The Amphi-Trp domain-containing protein from Halogranum posed a mixed chemical problem. Its binding site set acidic and basic side chains close together, beside an exposed strand and a helix, so an antibody had to accommodate both charges while finding backbone hydrogen bonds and places to pack.

Target sequence: MSKVTTLGELDVFDHVRVLLTDDTEIEGRATAIDYVPDERLRLELRPRHSGVRYELSAEHGGSRWSPVRVRRCDTEADAVEWESLGNVGGVSVRPDTSASV

Starting antibody Fv: VH: QVQLPESGPRLVKPSETLSLTCSVSGEPMTDSFVEYTWIRQHPGKGLEWIGNIDVDGRAFYSPSLKTRLTISIDTSKNQFYLRLNSATAADTAVYYCARADQMIVADPDDPSYSNVWGQGTTVTVSS VL: DIVMTQSPLSLPVTPGEPASISCRSSQSLVYGSRFNLLDWYLQKPGQSPQLLIYLASNRASGVPDRFSGSGSGTYFTLKISRVEAEDVGVYYCMQNLRVPFTFGQGTKVEIK

Structure prediction before any mutation:
């Protein structure tokens, strides 16, 4: 299974754990998902009770997907600055199963 | 190895509160992906999910029990709790606690996908 | 609530022969277009339930390869390719797509 497909098919508020290729771990709930198969992936993760957000992105170059890149932004800073954290190595998802209708 | 012994009174009188403790050993309660779960099994019957709670204190309850049910967690004691008010004979069951790590993973070889159950404790509600 | 219905409820078996248990859900269990949030458990006599299969078809750690799961949407099957005496007990399917999580009624497997 592809990491890109797993990330692209998330539902909003699903809980995601990402292991970067340097073994750094990040986590958050999916809050925005832009996935076009064979073209692009972009999604945002927001950790609970945190002033940061993560952007995960990849592009399809005609024959294969790029690595999924991770950036971090402080959502409470005066200026928006994105810090590159590297590439996704592993992905784990816990679907949001709340009974809210 | 993670273990989840259940403890509490095994005999409860009708109208009183059924209270159980699950003591988690072998791991700290620090992973926000882990759900701590109560399940029960009536005599000679199947399994019934009661509810769960995570380390942040978010709880979900079975609708049939929700008005009488509280699940809580104390991460400093590595314990989570079941409180079922206004017990009746219909609450007689074996009660299990469990630790669930149910995740969809991109790599099917991920070894972190596991569920661990306690041994269960029988609670009898009898006048 | 999603209702889970197992068949058969009682399954006498001969060691060495195959066995099959079905599970139907009142709603689709598909998440993300291709994941089926359906687990199988075995409760051996006098024991707590143990996970056999997750996501409809993945064997849990330590589960022998004679156990296999299949199915999609609303219909799922657990198969044991060659039943052994240690496989006796009650088998449950469970959905974990939506709260309340629900179990099938159970299938009692016993040696005839």

Every structure and effect on binding here was computed, not measured. Numbering is sequential along each chain. Antibody residues are marked heavy or light, and unmarked residues belong to the target. Each candidate was built on, and compared with, the best design so far, called the template.

## Candidate 1

The mutations were light Y31I and light R98H. Predicted outcome: a large loss of affinity. Light Y31 had hydrogen-bonded to D14 and rested against D14 and P95, while light R98 only grazed T97. The candidate could not be placed reliably, but losing the tyrosine's ring and hydroxyl was a plausible cost.

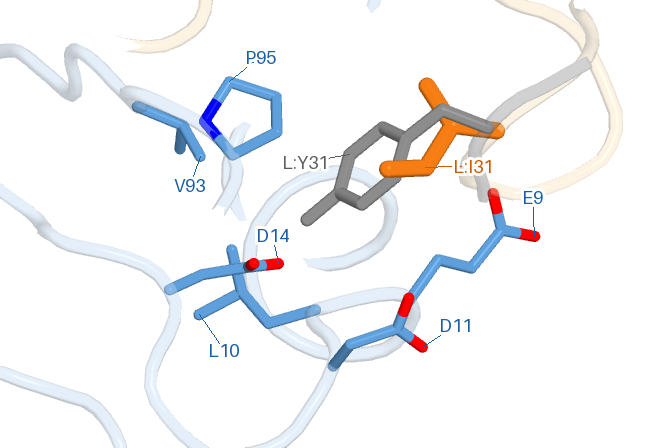
Light Y31I laid onto the template's pose near D14 and P95, with the old side chain gray, the new one orange and target residues blue. These views use one predicted model apiece and draw its polar contacts as dashes; the text follows the consensus of the predictions, so the two can differ.

## Candidate 2

The short version for light S33R with light R34D: likely worse binding. Both original residues had engaged E9, serine by a hydrogen bond and arginine by a salt bridge. Aspartate may have repelled E9, though no dependable structure emerged to show it.

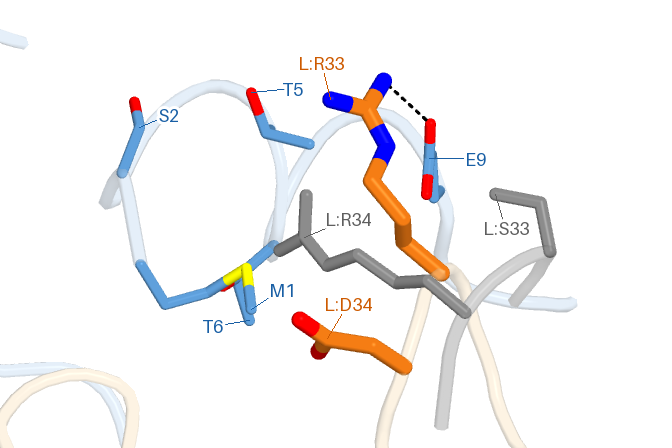
Light S33R and light R34D near T6 and E9.

## Candidate 3

What heavy V34W and light V99I produced was weaker predicted binding. Heavy V34 had brushed R94, and light V99 had held T97 through packing and a backbone hydrogen bond. Both replacements were bulkier, but with the pose uncertain, crowding remained a guess.

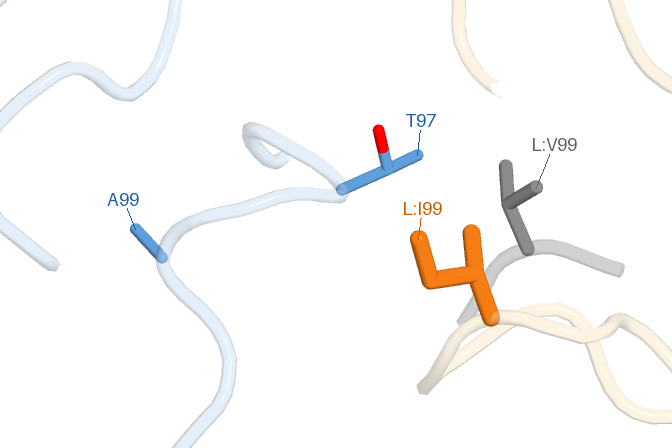
Light V99I beside target T97 and A99.

## Candidate 4

Heavy F60I with light R34F seemed to hurt modelled binding. The pair removed a ring lying against S98 and an arginine bonded to T6 and E9. Neither new side chain could make polar bonds, and where they settled was unresolved.

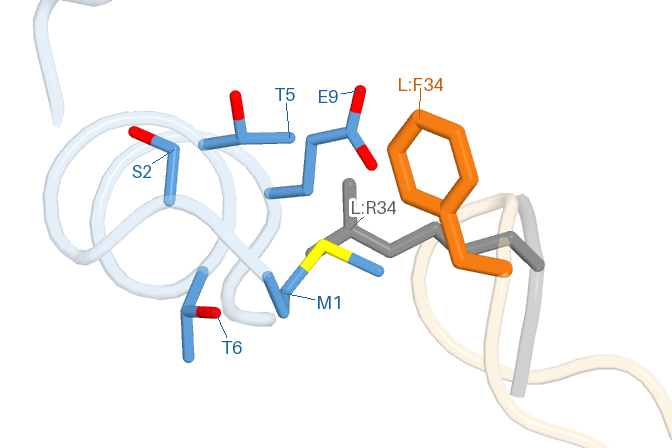
Light R34F near M1, T6 and E9.

## Candidate 5

For heavy I104F with light V99A, the predicted outcome was essentially unchanged affinity. Heavy F104 kept the backbone hydrogen bond to V93 and added packing there, while light A99 nearly let go of T97. Gain and loss may have cancelled, and the starting design remained the template.

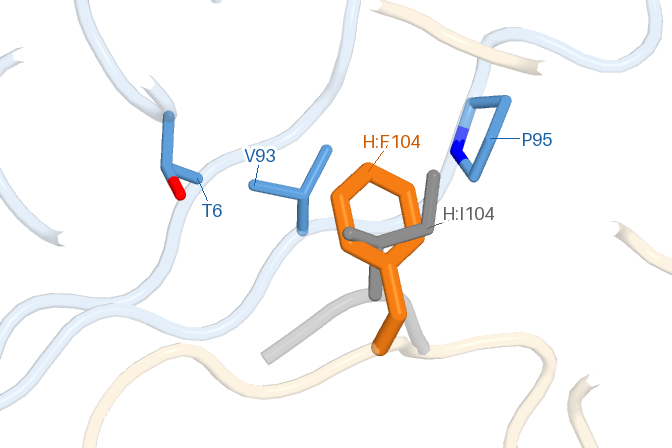
Heavy I104F beside T6, V93 and P95.

## Candidate 6

In short, heavy D31E with heavy F60E gave better predicted binding, and both entered the template. Heavy E60 traded packing on S98 for a hydrogen bond to T97, whose hydroxyl suits a carboxylate. Heavy E31 looked less comfortable, giving up the R17 salt bridge and approaching the similarly negative E25. The T97 bond and a new salt bridge from heavy D54 to R48 may have outweighed that, but neither mutation was tested alone.

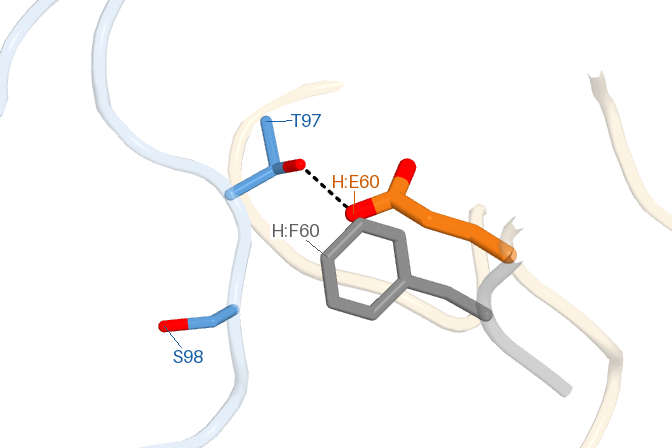
Heavy F60E beside T97 and S98.

## Candidate 7

Heavy A106L and light G32L produced much tighter computed binding, and both were carried forward. Heavy L106 kept alanine's partners, K3, T6 and V91, including the backbone bond to V91. Light L32 packed against E9 and L10, where glycine had hardly reached E9. Together the leucines probably buried more surface around the helix, offsetting a lost hydrogen bond between light S33 and E9.

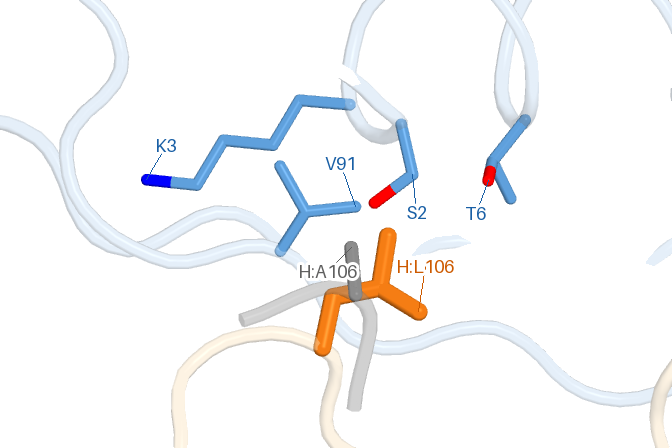
Heavy A106L among K3, T6 and V91.

## Candidate 8

Heavy I104M with light Y31F appeared to hurt predicted binding badly. Heavy M104 preserved the V93 contacts and reached R94. Light F31 still packed well but lacked the hydroxyl that had bonded to D14. That bond was a reasonable suspect, although heavy L106 also lost touch with K3.

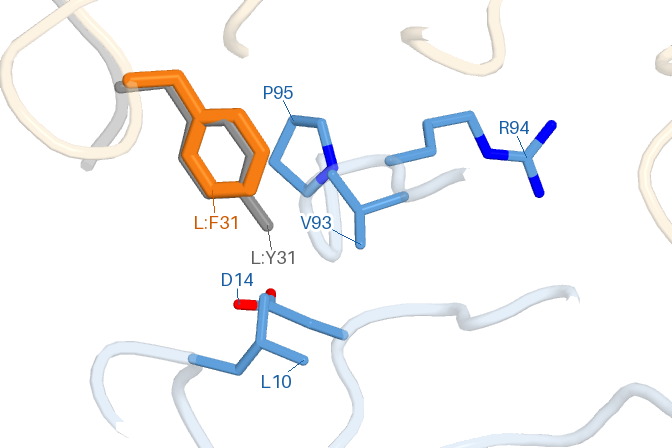
Light Y31F near D14, R94 and P95.

## Candidate 9

Next came heavy E35W, again with light Y31F. Predicted outcome: loss of affinity. Tryptophan exchanged the R94 salt bridge for a glancing contact with H15, and the D14 hydrogen bond vanished again. Aromatic bulk apparently could not replace these polar pairings.

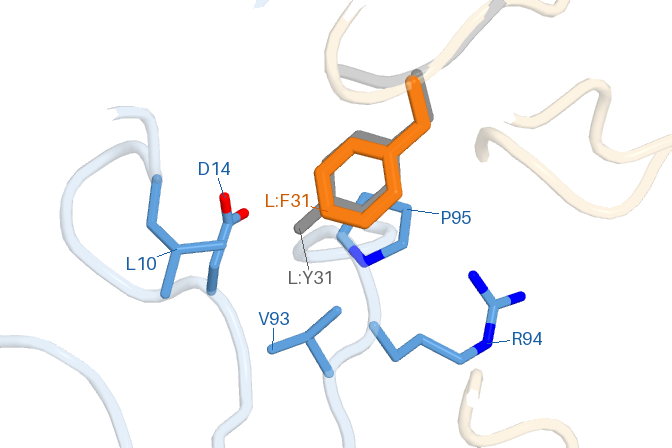
Light Y31F with D14, V93 and P95.

## Candidate 10

The short version for heavy M103F with light L32Y: much worse expected binding. Heavy F103 touched the same residues as methionine, H15 to R17 and S92 to R94. Light Y32 retained E9 and L10 and added a hydrogen bond to the T6 backbone. These contacts did not explain the drop. The rigid rings may have displaced neighbours, since heavy I104 stopped packing on V93 and light Y31 on D14.

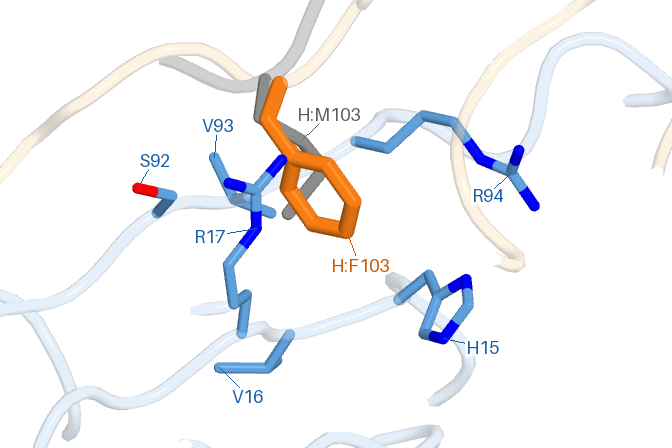
Heavy M103F against H15 to R17 and S92 to R94.

## Candidate 11

What heavy F33W and light L32Y produced was far weaker modelled binding. Tryptophan spread from R17 onto H15, E27 and R94, and tyrosine again bonded to the T6 backbone. Meanwhile, heavy E35 lost its salt bridge to R94, suggesting that the extra contacts came at the expense of a more valuable one.

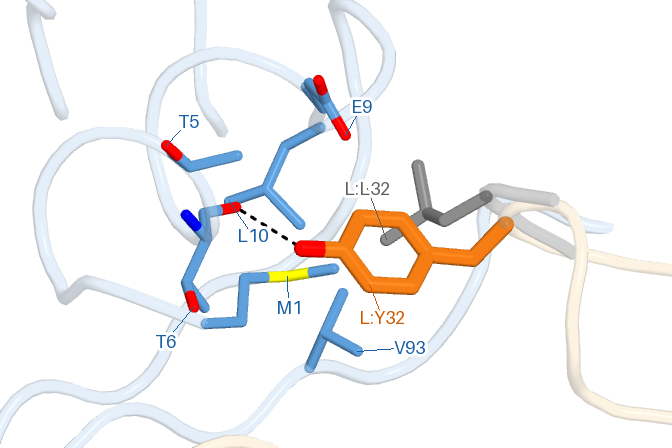
Light L32Y near M1, T6, E9 and L10.

## Candidate 12

Heavy S32H with light R34E seemed to help predicted binding, and the pair joined the template. Histidine packed against E27 in place of serine's hydrogen bond. Light R34 had by now lost its E9 salt bridge and merely skimmed T6, so reversing its charge probably sacrificed little. The glutamate lay against M1, and light N96 gained a hydrogen bond to R94. Either mutation could have been responsible.

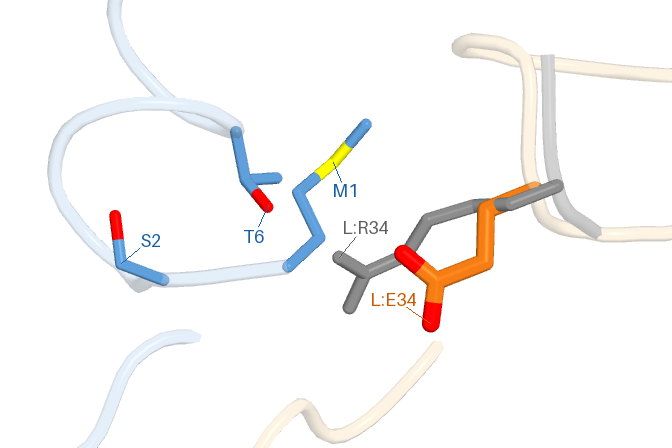
Light R34E beside M1, S2 and T6.

## Candidate 13

For heavy V105L with light S33N, the prediction was a large loss of affinity. Both positions had been marginal: the leucine stayed at the fringe of V91 and S92, and the asparagine found no stable partner. The damage may have been indirect, as light N96 lost its bonds to R94 and heavy L106 left K3.

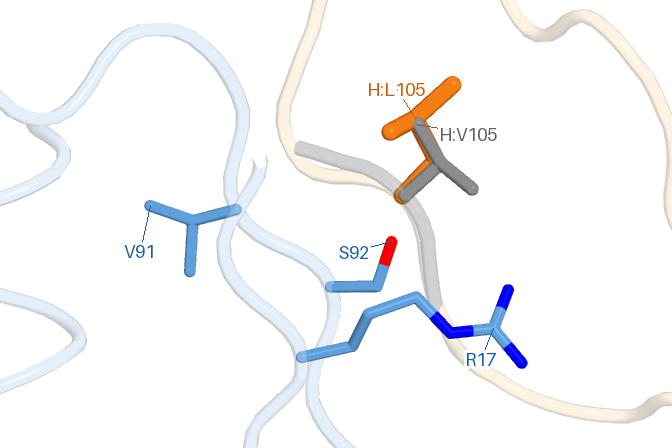
Heavy V105L near R17, V91 and S92.

## Candidate 14

In brief, heavy E35L with heavy M103E meant much worse computed binding. Leucine touched R94 but could not pair with its charge. Heavy E103 formed a salt bridge to R17 and a hydrogen bond to S92, yet surrendered most of methionine's broad packing. Heavy D101 also lost its own bridge to R17, so the new charge probably added little.

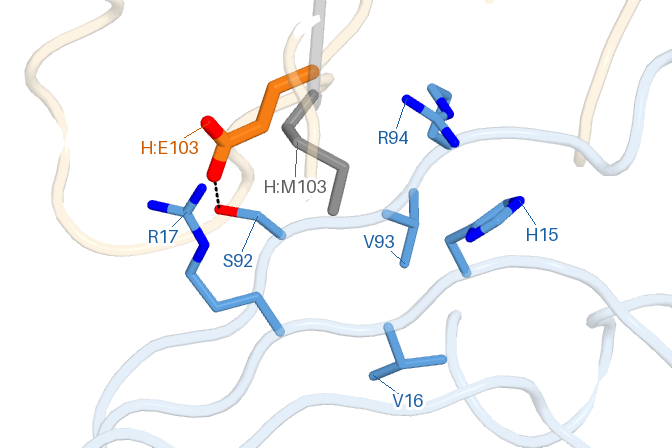
Heavy M103E near R17, S92 and R94.

## Candidate 15

Heavy H32F and heavy D56Y produced weaker predicted binding. Phenylalanine kept E27 and reached R17, while tyrosine kept H49, left R48 and hydrogen-bonded to E27. Heavy D101 and heavy M103 both lost contacts with R17, hinting that the new rings disturbed the arrangement around it.

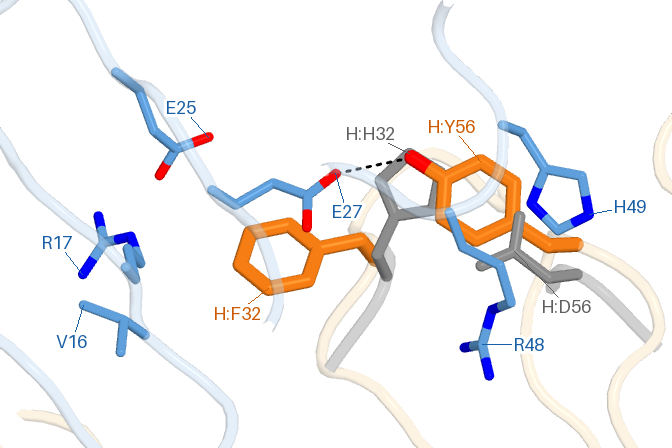
Heavy D56Y and heavy H32F near R17, E27, R48 and H49.

## The final design

Candidate 12 was the best overall, with a confidently modelled interface and far better predicted binding than the start. It carried heavy D31E, S32H, F60E and A106L, plus light G32L and R34E.

Final sequence: VH: QVQLPESGPRLVKPSETLSLTCSVSGEPMTEHFVEYTWIRQHPGKGLEWIGNIDVDGRAEYSPSLKTRLTISIDTSKNQFYLRLNSATAADTAVYYCARADQMIVLDPDDPSYSNVWGQGTTVTVSS VL: DIVMTQSPLSLPVTPGEPASISCRSSQSLVYLSEFNLLDWYLQKPGQSPQLLIYLASNRASGVPDRFSGSGSGTYFTLKISRVEAEDVGVYYCMQNLRVPFTFGQGTKVEIK

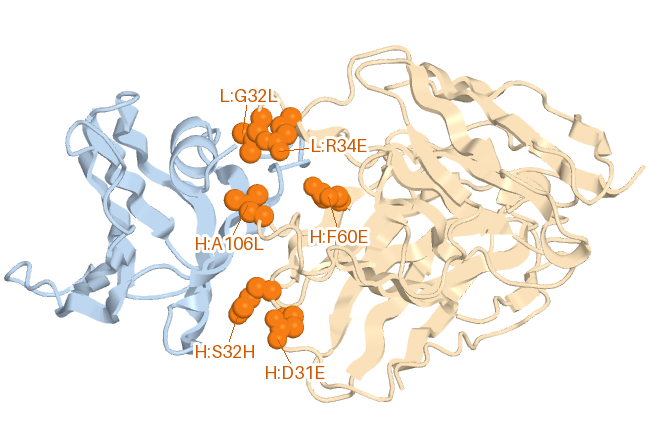
The final complex, with the target pale blue, the antibody pale orange and side chains changed from the start as orange spheres.

The predictions favored an interface anchored on the target's backbone, with heavy I104 bonded to V93, heavy L106 to V91 and light V99 to T97. Around that anchor, they favored flexible, nonpolar methionine at heavy 103 across the strands, and leucines at heavy 106 and light 32 against the helix.

Polar groups did best with matched partners: tyrosine at light 31 for D14, glutamate at heavy 35 and asparagine at light 96 for R94, aspartate at heavy 101 for R17, and glutamate at heavy 60 for T97. Histidine at heavy 32 and glutamate at light 34 suited E27 and M1.

Because mutations came in pairs, these individual preferences remained inferences. On that evidence, the things to avoid were removing the light Y31 hydroxyl or the heavy E35 charge, placing a ring at light 32, placing a ring or charge at heavy 103, and adding bulk that unsettled the existing partners of R17 and R94.